Substitutions in a nanobody against Thermodesulfobium cytidine deaminase

The target is cytidine deaminase from Thermodesulfobium, and the binder is a nanobody; both are numbered sequentially along the chains shown.

Target sequence: MNLLLNLDFKNKIDKDLIEVLINEAEEASTFSYSPYSKFSVGSSLLLENRNIVRGCNIENSSYGSTICAERVAIFKAISSGERNFLCLAIYNKDILPYPCGCCLQVMSEFVCKHFPIILISDKEKKVVCFSELLKQPFSLNK

Starting nanobody sequence: QVQLVESGGGLVQPGRSLRLSCAASGYISKTTAMAWYRQAPGKQRELVASINSKNRIYYADSVKGRFTISRDNGKNTVYLQMNSLKPEDTAVYYCNVQDYNYWGQGTQVTVSS

In silico complex, binder last:
């Protein structure tokens, strides 16, 4: 059984659009600026209006200043006035690129606990929901 | 700002063909994917076809084998050749430039006896 197919039905996201989303994340990784780690990550964020916004990781020699691919895509969308996201795909050639804690905390401002995240490598794909990765994000409104 | 202008829509009988075109004005990165979406009354906008900068092409299952997307990067134009049209293809067709969130105003396609 295809895990991506089952999640698509639950979230009512067009399967062809998910396929495009995955490929845009892969293409975005080719623009990665990762001279220190050589770890290239791409992301693609599906907006409520069905547009797709890409991001890639942007490293800094002071590693605390590095911006991950998923935050680049989110920041681009937010700074364009978009607030409602349907799905995020994240790609790395070698391993499933689980979001770091900073990226998960940033996501928590904009996505619900059931928000689907597609993790992609050349070898495998996996779909998780946001709450599986960060169950109790920090929030001032709770 | 980029403006997208769709053309080529119209009223046709089932089984006939139409060719849509979308011309973009202004700057578009050559690494950006372009797509055709459609929206029938009362339905959500759905992807019809997409073509990226490496000519990787996707079609919705409902149009595969009947529709062909192509892109002329020298003119910033994307085309949709629609063959063997069916009444269920009736919709407003929109051109989209991904990553920049640019959409055209749409062109009506009506397939009716």
């Amino acid at each position: 059984m295809n895990l991506l197919l089952n999640l698509d039905f639950k979230n009512k996201i067009d399967k062809d659009l998910i396929e495009v989303l995955i490929n845009e994340a892969e293409e975005a990784s080719t623009f990665s600026y990762s001279p220190y780690s050589k770890f290239s990550v791409g992301s693609s964020l599906l907006l409520e209006n069905r547009n797709i916004v890409r991001g890639c990781n942007i490293e800094n020699s002071s590693y605390g200043s590095t911006i991950c691919a998923e935050r680049v895509a989110i920041f681009k969308a937010i700074s364009s006035g978009e607030r409602n996201f349907l799905c995020l795909a994240i790609y790395n050639k070698d391993i499933l690129p689980y979001p770091c804690g900073c990226c998960l905390q940033v996501m928590s401002e904009f996505v619900c606990k059931h928000f689907p995240i597609i993790l992609i490598s050349d070898k495998e794909k996996k779909v998780v929901c946001f709450s599986e990765l960060l169950k109790q994000p920090f929030s001032l409104n709770k | 700002q980029v403006q997208l202008v769709e053309s080529g829509g119209g009223l046709v009988q089932p089984g006939r063909s139409l060719r849509l075109s979308c011309a973009a004005s202004g700057y578009i990165s050559k690494t950006t994917a372009m797509a055709w979406y459609r929206q029938a009354p009362g339905k959500q906008r759905e992807l019809v076809a997409s073509i990226n900068s490496k000519n990787r092409i996707y079609y919705a299952d409902s149009v595969k084998g009947r529709f062909t997307i192509s892109r002329d990067n020298g003119k910033n134009t994307v085309y949709l050749q629609m063959n063997s049209l069916k009444p269920e293809d009736t919709a407003v067709y929109y051109c989209n430039v991904q990553d920049y969130n640019y959409w055209g105003q749409g062109t009506q396609v009506t397939v009716s006896s």

Every structure and every effect on binding described here is computed, judged from the predicted interface, and none of it has been measured.

1. The first design carries T32I in CDR1 and Y58E in CDR2. In the starting nanobody, T32 only grazes the target's R54, while Y58 packs against E19 and V20 on a target helix. Here is the call for T32I with Y58E: predicted binding is down, and by a lot. The model no longer settles on a reliable placement, so there are no new contacts to read. A likely contributor is charge, since E58 would put a negative side chain beside the target's own acidic E19. T32I came along too, so the blame can't be assigned. The starting nanobody remains the current lead.

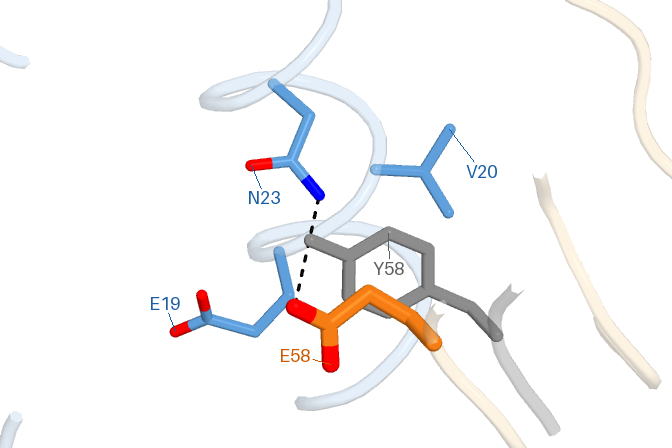
Close-up of Y58E, with the old side chain in gray, the new one in orange and target residues E19, V20 and N23 in blue. Each close-up shows one of several predicted models, with close polar atoms joined by dashes; the discussion ignores those that don't recur across predictions.

2. Next come N52R in CDR2 and D99T in CDR3. N52 hydrogen-bonds to the target's E27. D99 does more: its backbone pairs with the backbone of I52, and its side chain hydrogen-bonds to the backbone of R54 and forms a salt bridge with K76. The predicted affinity of the N52R, D99T variant, set against the running best, comes out far behind. Again the model finds no dependable pose. Threonine is uncharged and can't replace the salt bridge to K76, which may contribute, but the two substitutions aren't separated. The current lead is unchanged.

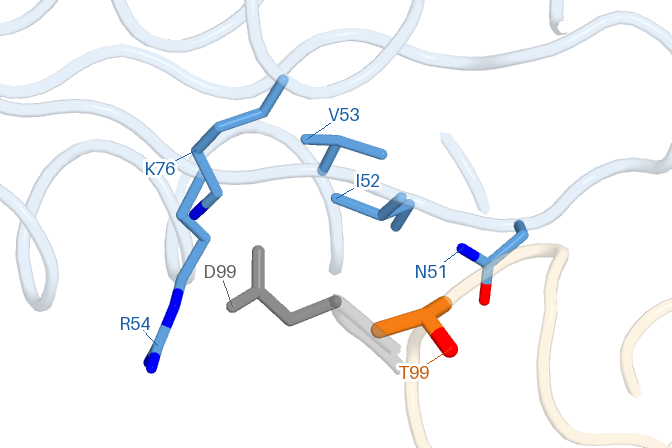
Close-up of D99T, laid onto the earlier design's pose, with target residues N51, I52, V53, R54 and K76.

3. This design pairs Y59E in CDR2 with D99Y in CDR3. Y59 sits at the edge of the interface, just brushing the target's D16, and D99 has the same I52, R54 and K76 contacts as before. Basically, Y59E plus D99Y pushes predicted binding sharply downward. No trustworthy arrangement comes out, so the new side chains can't be assigned contacts. One plausible problem is E59, a negative charge introduced near the negative D16. Whether Y99 hurts as well can't be told from this pair. The starting nanobody still leads.

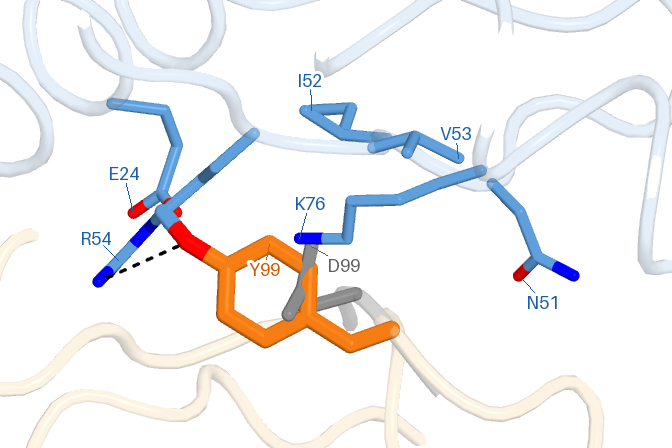
Close-up of D99Y, with target residues E24, N51, I52, V53, R54 and K76.

4. Now two CDR3 substitutions, N96Q and D99S. N96 hydrogen-bonds to the target's N51, and D99 again holds I52, R54 and K76. The predicted outcome of N96Q with D99S for engagement of the target is a large loss. The complex isn't placed with any confidence. Serine is polar but uncharged, so it can't keep the salt bridge to K76; that may matter, though N96Q, a longer side chain with the same amide group, changes at the same time. The current lead stays put.

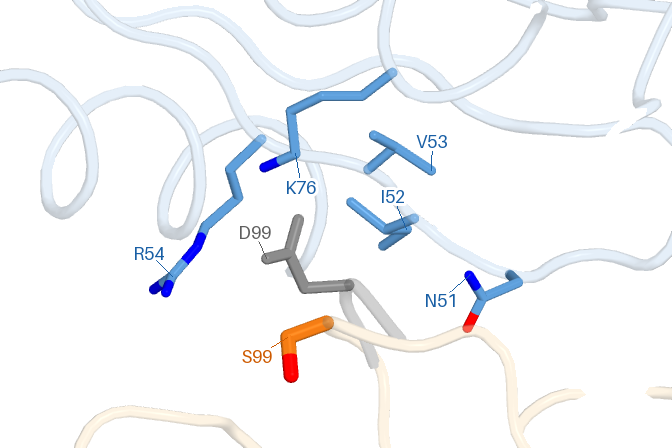
Close-up of D99S, laid onto the earlier design's pose, with target residues N51, I52, V53, R54 and K76.

5. Neighboring CDR3 positions change together here: D99R and Y100T. D99 has the contacts already described, and Y100 makes only marginal contact with the target's N51. With D99R and Y100T, binding is predicted to be much weaker than for the running best. The model can't commit to a pose. The charge reversal is a reasonable suspect, because R99 would bring a positive side chain to a spot where the target has R54 and K76. Y100T can't be ruled out as a contributor. The starting nanobody is kept.

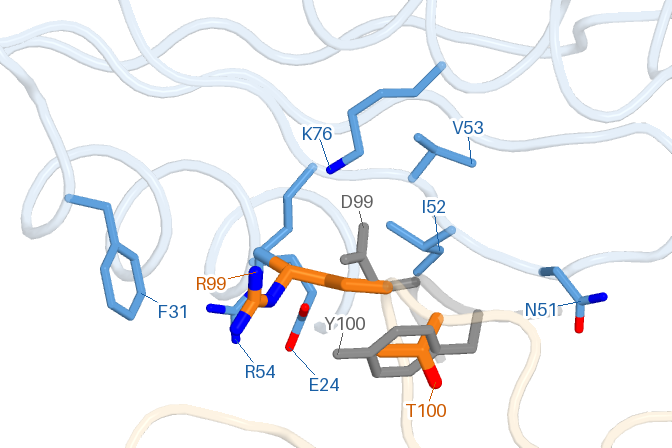
Close-up of D99R and Y100T, with target residues E24, F31, N51, I52, V53, R54 and K76.

6. Back to CDR2, with N52F and K54S. N52 hydrogen-bonds to the target's E27, and K54 lies loosely against T30. Once the N52F, K54S variant is adopted, the binder is predicted to bind the target more tightly. F52 now packs on V20, E24 and I52, while S54 sits lightly near E24 and E27. The pose shifts, and the side chain of D99 lets go of the R54 backbone. The broad aromatic surface of F52 probably helps, though K54S could share the credit. Both substitutions carry forward in the new current lead.

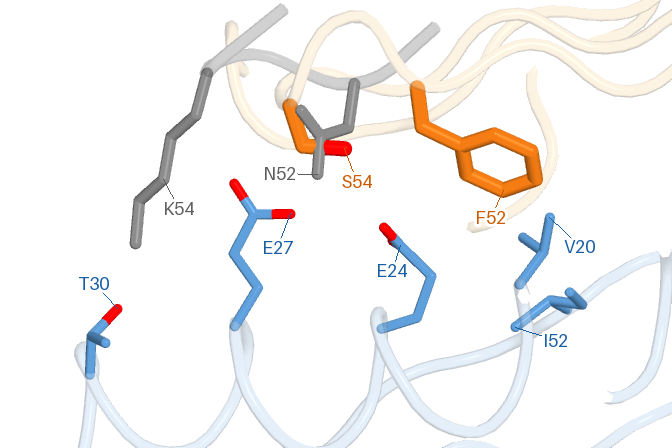
Close-up of N52F and K54S, with target residues V20, E24, E27, T30 and I52.

7. On that lead, the changes are R56M in CDR2 and Q98R in CDR3. R56 packs on the target's N23, and Q98 packs on N51. Here is the call for R56M with Q98R: predicted binding is down, again by a wide margin. No reliable interface emerges. R98 would add positive charge to a region that already contains the target's R50 and R54, so repulsion is a fair guess, but losing R56 may be just as important. The current lead keeps R56 and Q98.

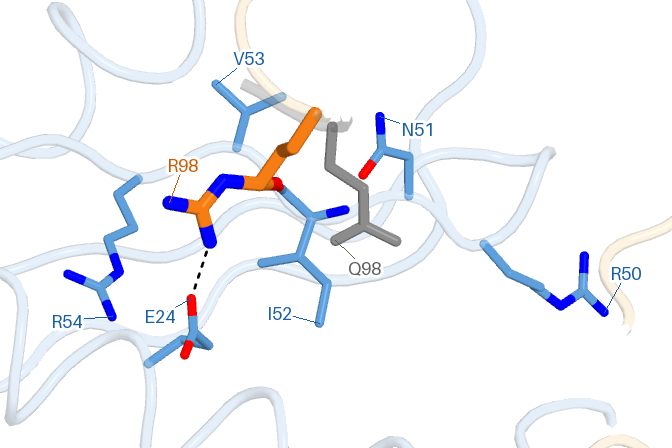
Close-up of Q98R, with target residues E24, R50, N51, I52, V53 and R54.

8. This design combines A33S in CDR1 with Y100E in CDR3. A33 has no lasting contact with the target, and Y100 only skims S80. The predicted affinity of the A33S, Y100E variant, set against the running best, comes out ahead. S33 hydrogen-bonds to the target's E24, whereas E100 has no stable partner. The pose also moves, with F52 now packing on N23 as well. The small polar S33 offers a hydrogen bond that alanine's side chain can't, a likely but unisolated benefit. Both substitutions join the current lead.

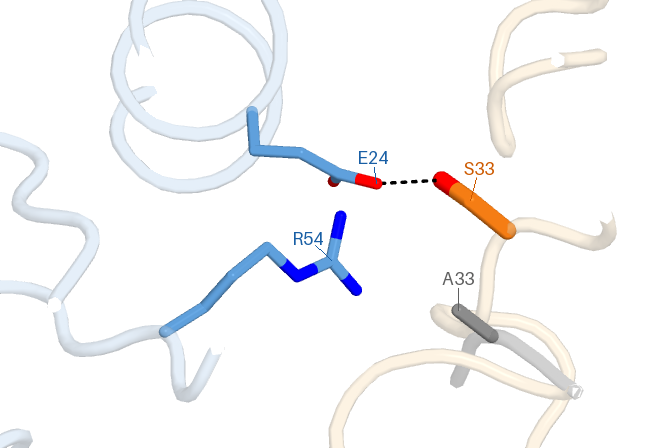
Close-up of A33S, with target residues E24 and R54.

9. Two adjacent CDR2 serines are replaced, S53W and S54K. Both hydrogen-bond to the target's E27, S54 through its backbone as well. Basically, S53W plus S54K pushes predicted binding far downward. W53 packs on F31 and K54 on E27, but the pose shifts and S33 loses its hydrogen bond to E24. Tryptophan is much bulkier than serine, so it may be what disturbs the fit, although the pair doesn't prove it. The current lead retains both serines.

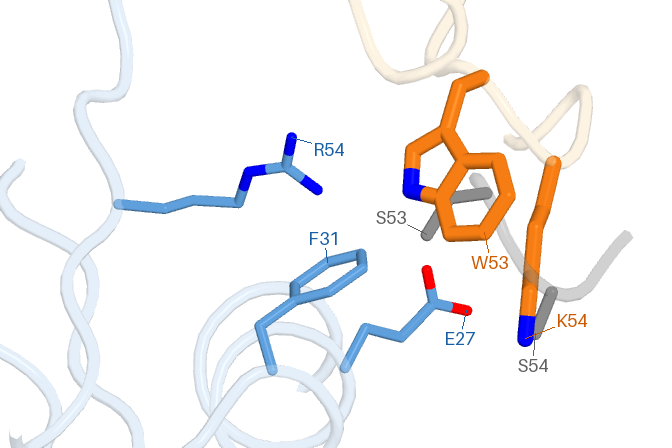
Close-up of S53W and S54K, with target residues E27, F31 and R54.

10. Here F52Y in CDR2 meets D99V in CDR3. F52 packs on the target's V20, N23, E24 and E27; D99 pairs with I52 through its backbone, and its side chain reaches the R54 backbone and K76. The predicted outcome of F52Y with D99V for engagement of the target is essentially no change. Y52 keeps its packing on N23, E24 and E27. V99 keeps the backbone pairing and packs on R54, but gives up the salt bridge. Tyrosine is still aromatic, which may be why position 52 tolerates it. Neither substitution is carried forward.

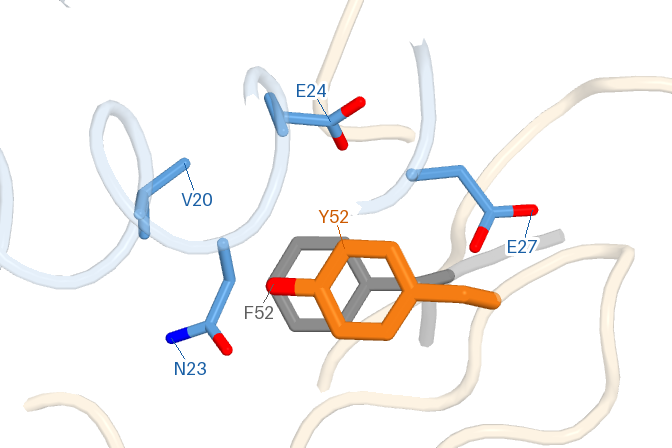
Close-up of F52Y, with target residues V20, N23, E24 and E27.

11. Two more CDR2 positions change, S50T and Y58F. S50 barely reaches the target's V20, while Y58 hydrogen-bonds to D16 and packs on D16, E19 and V20. With S50T and Y58F, binding is predicted to be about equal to the running best. F58 preserves all the packing but loses the hydrogen bond, and T50 gains packing on V20. The retained aromatic ring may do much of the work at position 58, with T50 perhaps compensating a little. The current lead stays as it is.

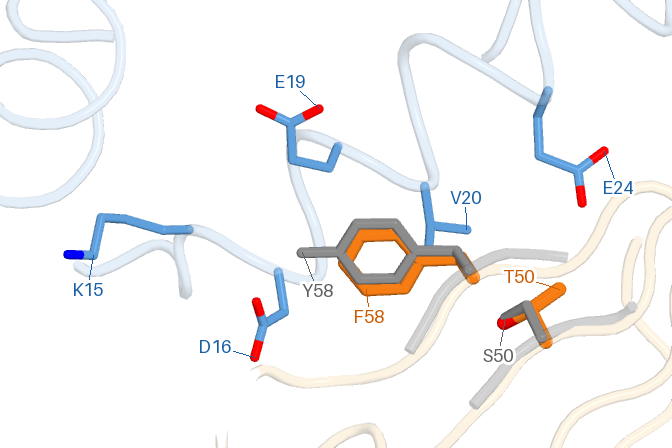
Close-up of S50T and Y58F, with target residues K15, D16, E19, V20 and E24.

12. This design has F52R and S53N, side by side in CDR2. F52 packs on the target's V20, N23, E24 and E27, and S53 hydrogen-bonds to E27. Once the F52R, S53N variant is adopted, the binder is predicted to bind the target far more loosely. R52 forms a salt bridge with E27, but sits close to the like-charged R54 and no longer packs on V20, N23 or E24. N53 has no firm contact. One salt bridge probably doesn't repay the lost aromatic packing, though S53N may add to the damage. F52 and S53 remain in the lead.

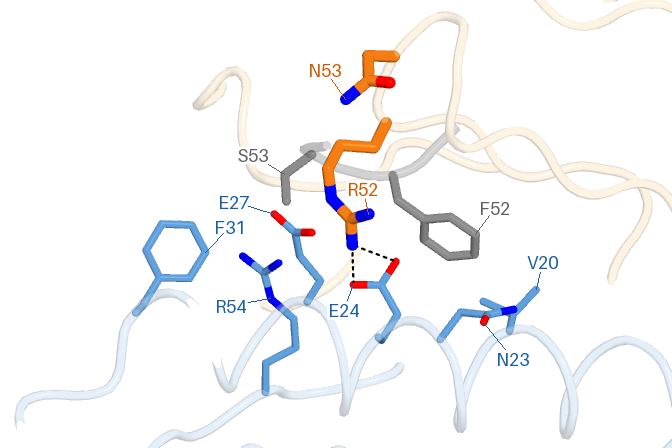
Close-up of F52R and S53N, with target residues V20, N23, E24, E27, F31 and R54.

13. S54R in CDR2 is joined by D99Y in CDR3. S54 hydrogen-bonds to the target's E27 through both backbone and side chain, and D99 has its familiar links to I52, R54 and K76. Here is the call for S54R with D99Y: predicted binding is up. R54 of the binder finds no stable contact, and Y99 makes a backbone hydrogen bond to N51. Nearby, R56 now packs on E26 and E27, where opposite charges should suit each other. That may offset the lost contacts, but the gain can't be split between the two substitutions. Both enter the current lead.

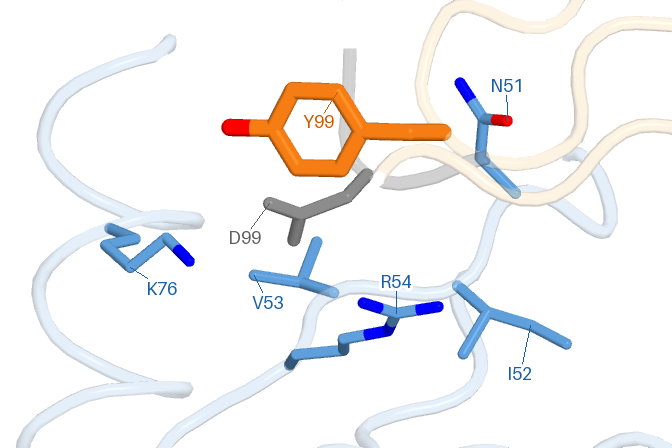
Close-up of D99Y, with target residues N51, I52, V53, R54 and K76.

14. T31V in CDR1 goes with Y58I in CDR2. T31 packs on the target's F31 and makes a backbone hydrogen bond to R54; Y58 hydrogen-bonds to D16 and packs on D16 and E19. The predicted affinity of the T31V, Y58I variant, set against the running best, comes out behind. V31 has no lasting contact, though neighboring T32 picks up E27, F31 and R54. I58 packs on E19 and V20 but leaves D16. Isoleucine lacks the aromatic ring that phenylalanine retained, a possible reason, with T31V as a second suspect. The lead is unchanged.

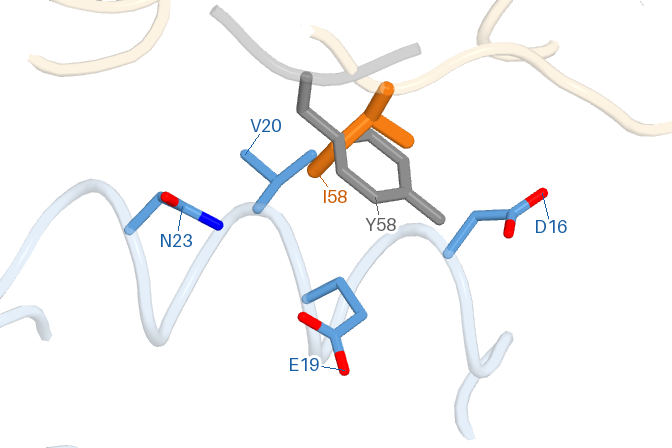
Close-up of Y58I, with target residues D16, E19, V20 and N23.

15. R56Y and Y58H both fall in CDR2. R56 packs on the target's N23, E26 and E27 and forms salt bridges with both glutamates; Y58 holds D16 and E19. Basically, R56Y plus Y58H pushes predicted binding steeply downward. The model offers no firm pose. Tyrosine can't supply the positive charge that pairs with E26 and E27, which is probably costly, but the histidine at 58 may also contribute. R56 and Y58 stay in the current lead.

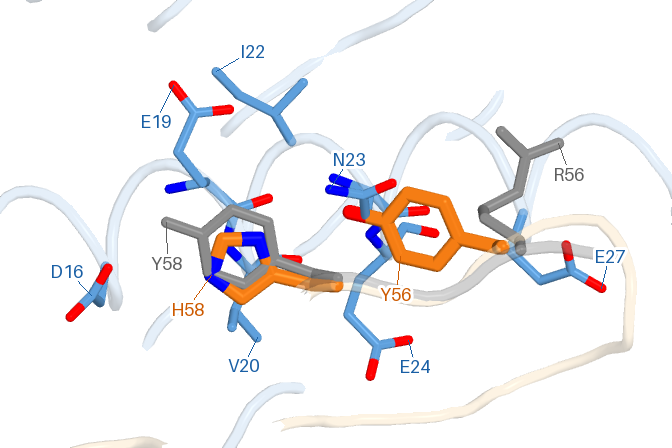
Close-up of R56Y and Y58H, laid onto the earlier design's pose, with target residues D16, E19, V20, I22, N23, E24 and E27.

16. The last design has Q98N and E100L in CDR3. Q98 lies loosely among the target's V20, E24, R50, N51 and I52, and E100 just touches N51. The predicted outcome of Q98N with E100L for engagement of the target is a large loss. N98 makes no steady contact, L100 still only touches N51, and Y99 gains packing on V20 and E24. These contacts don't explain so large a drop. Neither substitution is adopted.

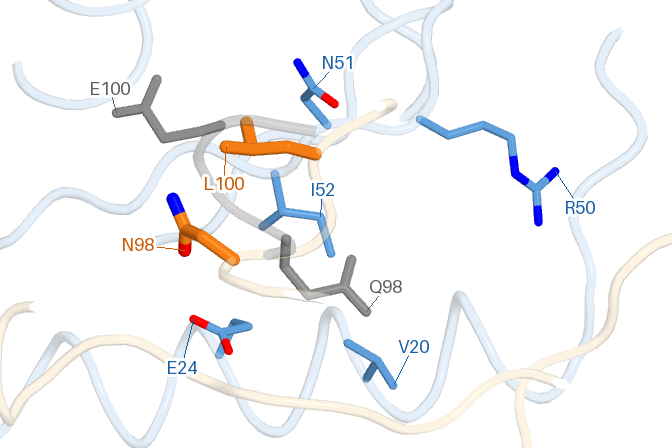
Close-up of Q98N and E100L, with target residues V20, E24, R50, N51 and I52.

The overall best is therefore the design from paragraph 13, predicted to bind far better than the starting nanobody. It carries A33S, N52F, K54R, D99Y and Y100E.

Final nanobody sequence: QVQLVESGGGLVQPGRSLRLSCAASGYISKTTSMAWYRQAPGKQRELVASIFSRNRIYYADSVKGRFTISRDNGKNTVYLQMNSLKPEDTAVYYCNVQYENYWGQGTQVTVSS

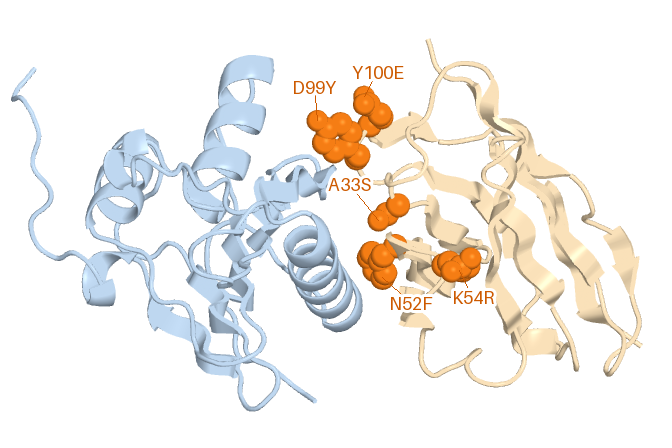
The whole final complex, with the target in pale blue, the binder in pale orange and side chains that differ from the start as orange spheres.

So what does this target want from a binder? The predictions favor an aromatic side chain at 52, packed over V20, N23, E24 and E27; phenylalanine and tyrosine both work in the model, while both designs with arginine there fare badly. They favor keeping R56, whose positive charge suits E26 and E27. At 58 an aromatic ring looks useful against D16 and E19, and tyrosine adds a hydrogen bond; avoid negative charge there and, more tentatively, at 59. Small polar serines at 33 and 53 fit beside E24 and E27, and T31 is worth keeping against F31 and R54.

Position 99 depends on its company: tyrosine does well in the final design but not alongside Y59E, and valine breaks even with F52Y. Arginine there is a poor bet near R54 and K76. Q98 is best left alone, since both designs that change it are predicted to lose heavily. Most of these substitutions were tested in pairs, so single changes would be the sensible next check.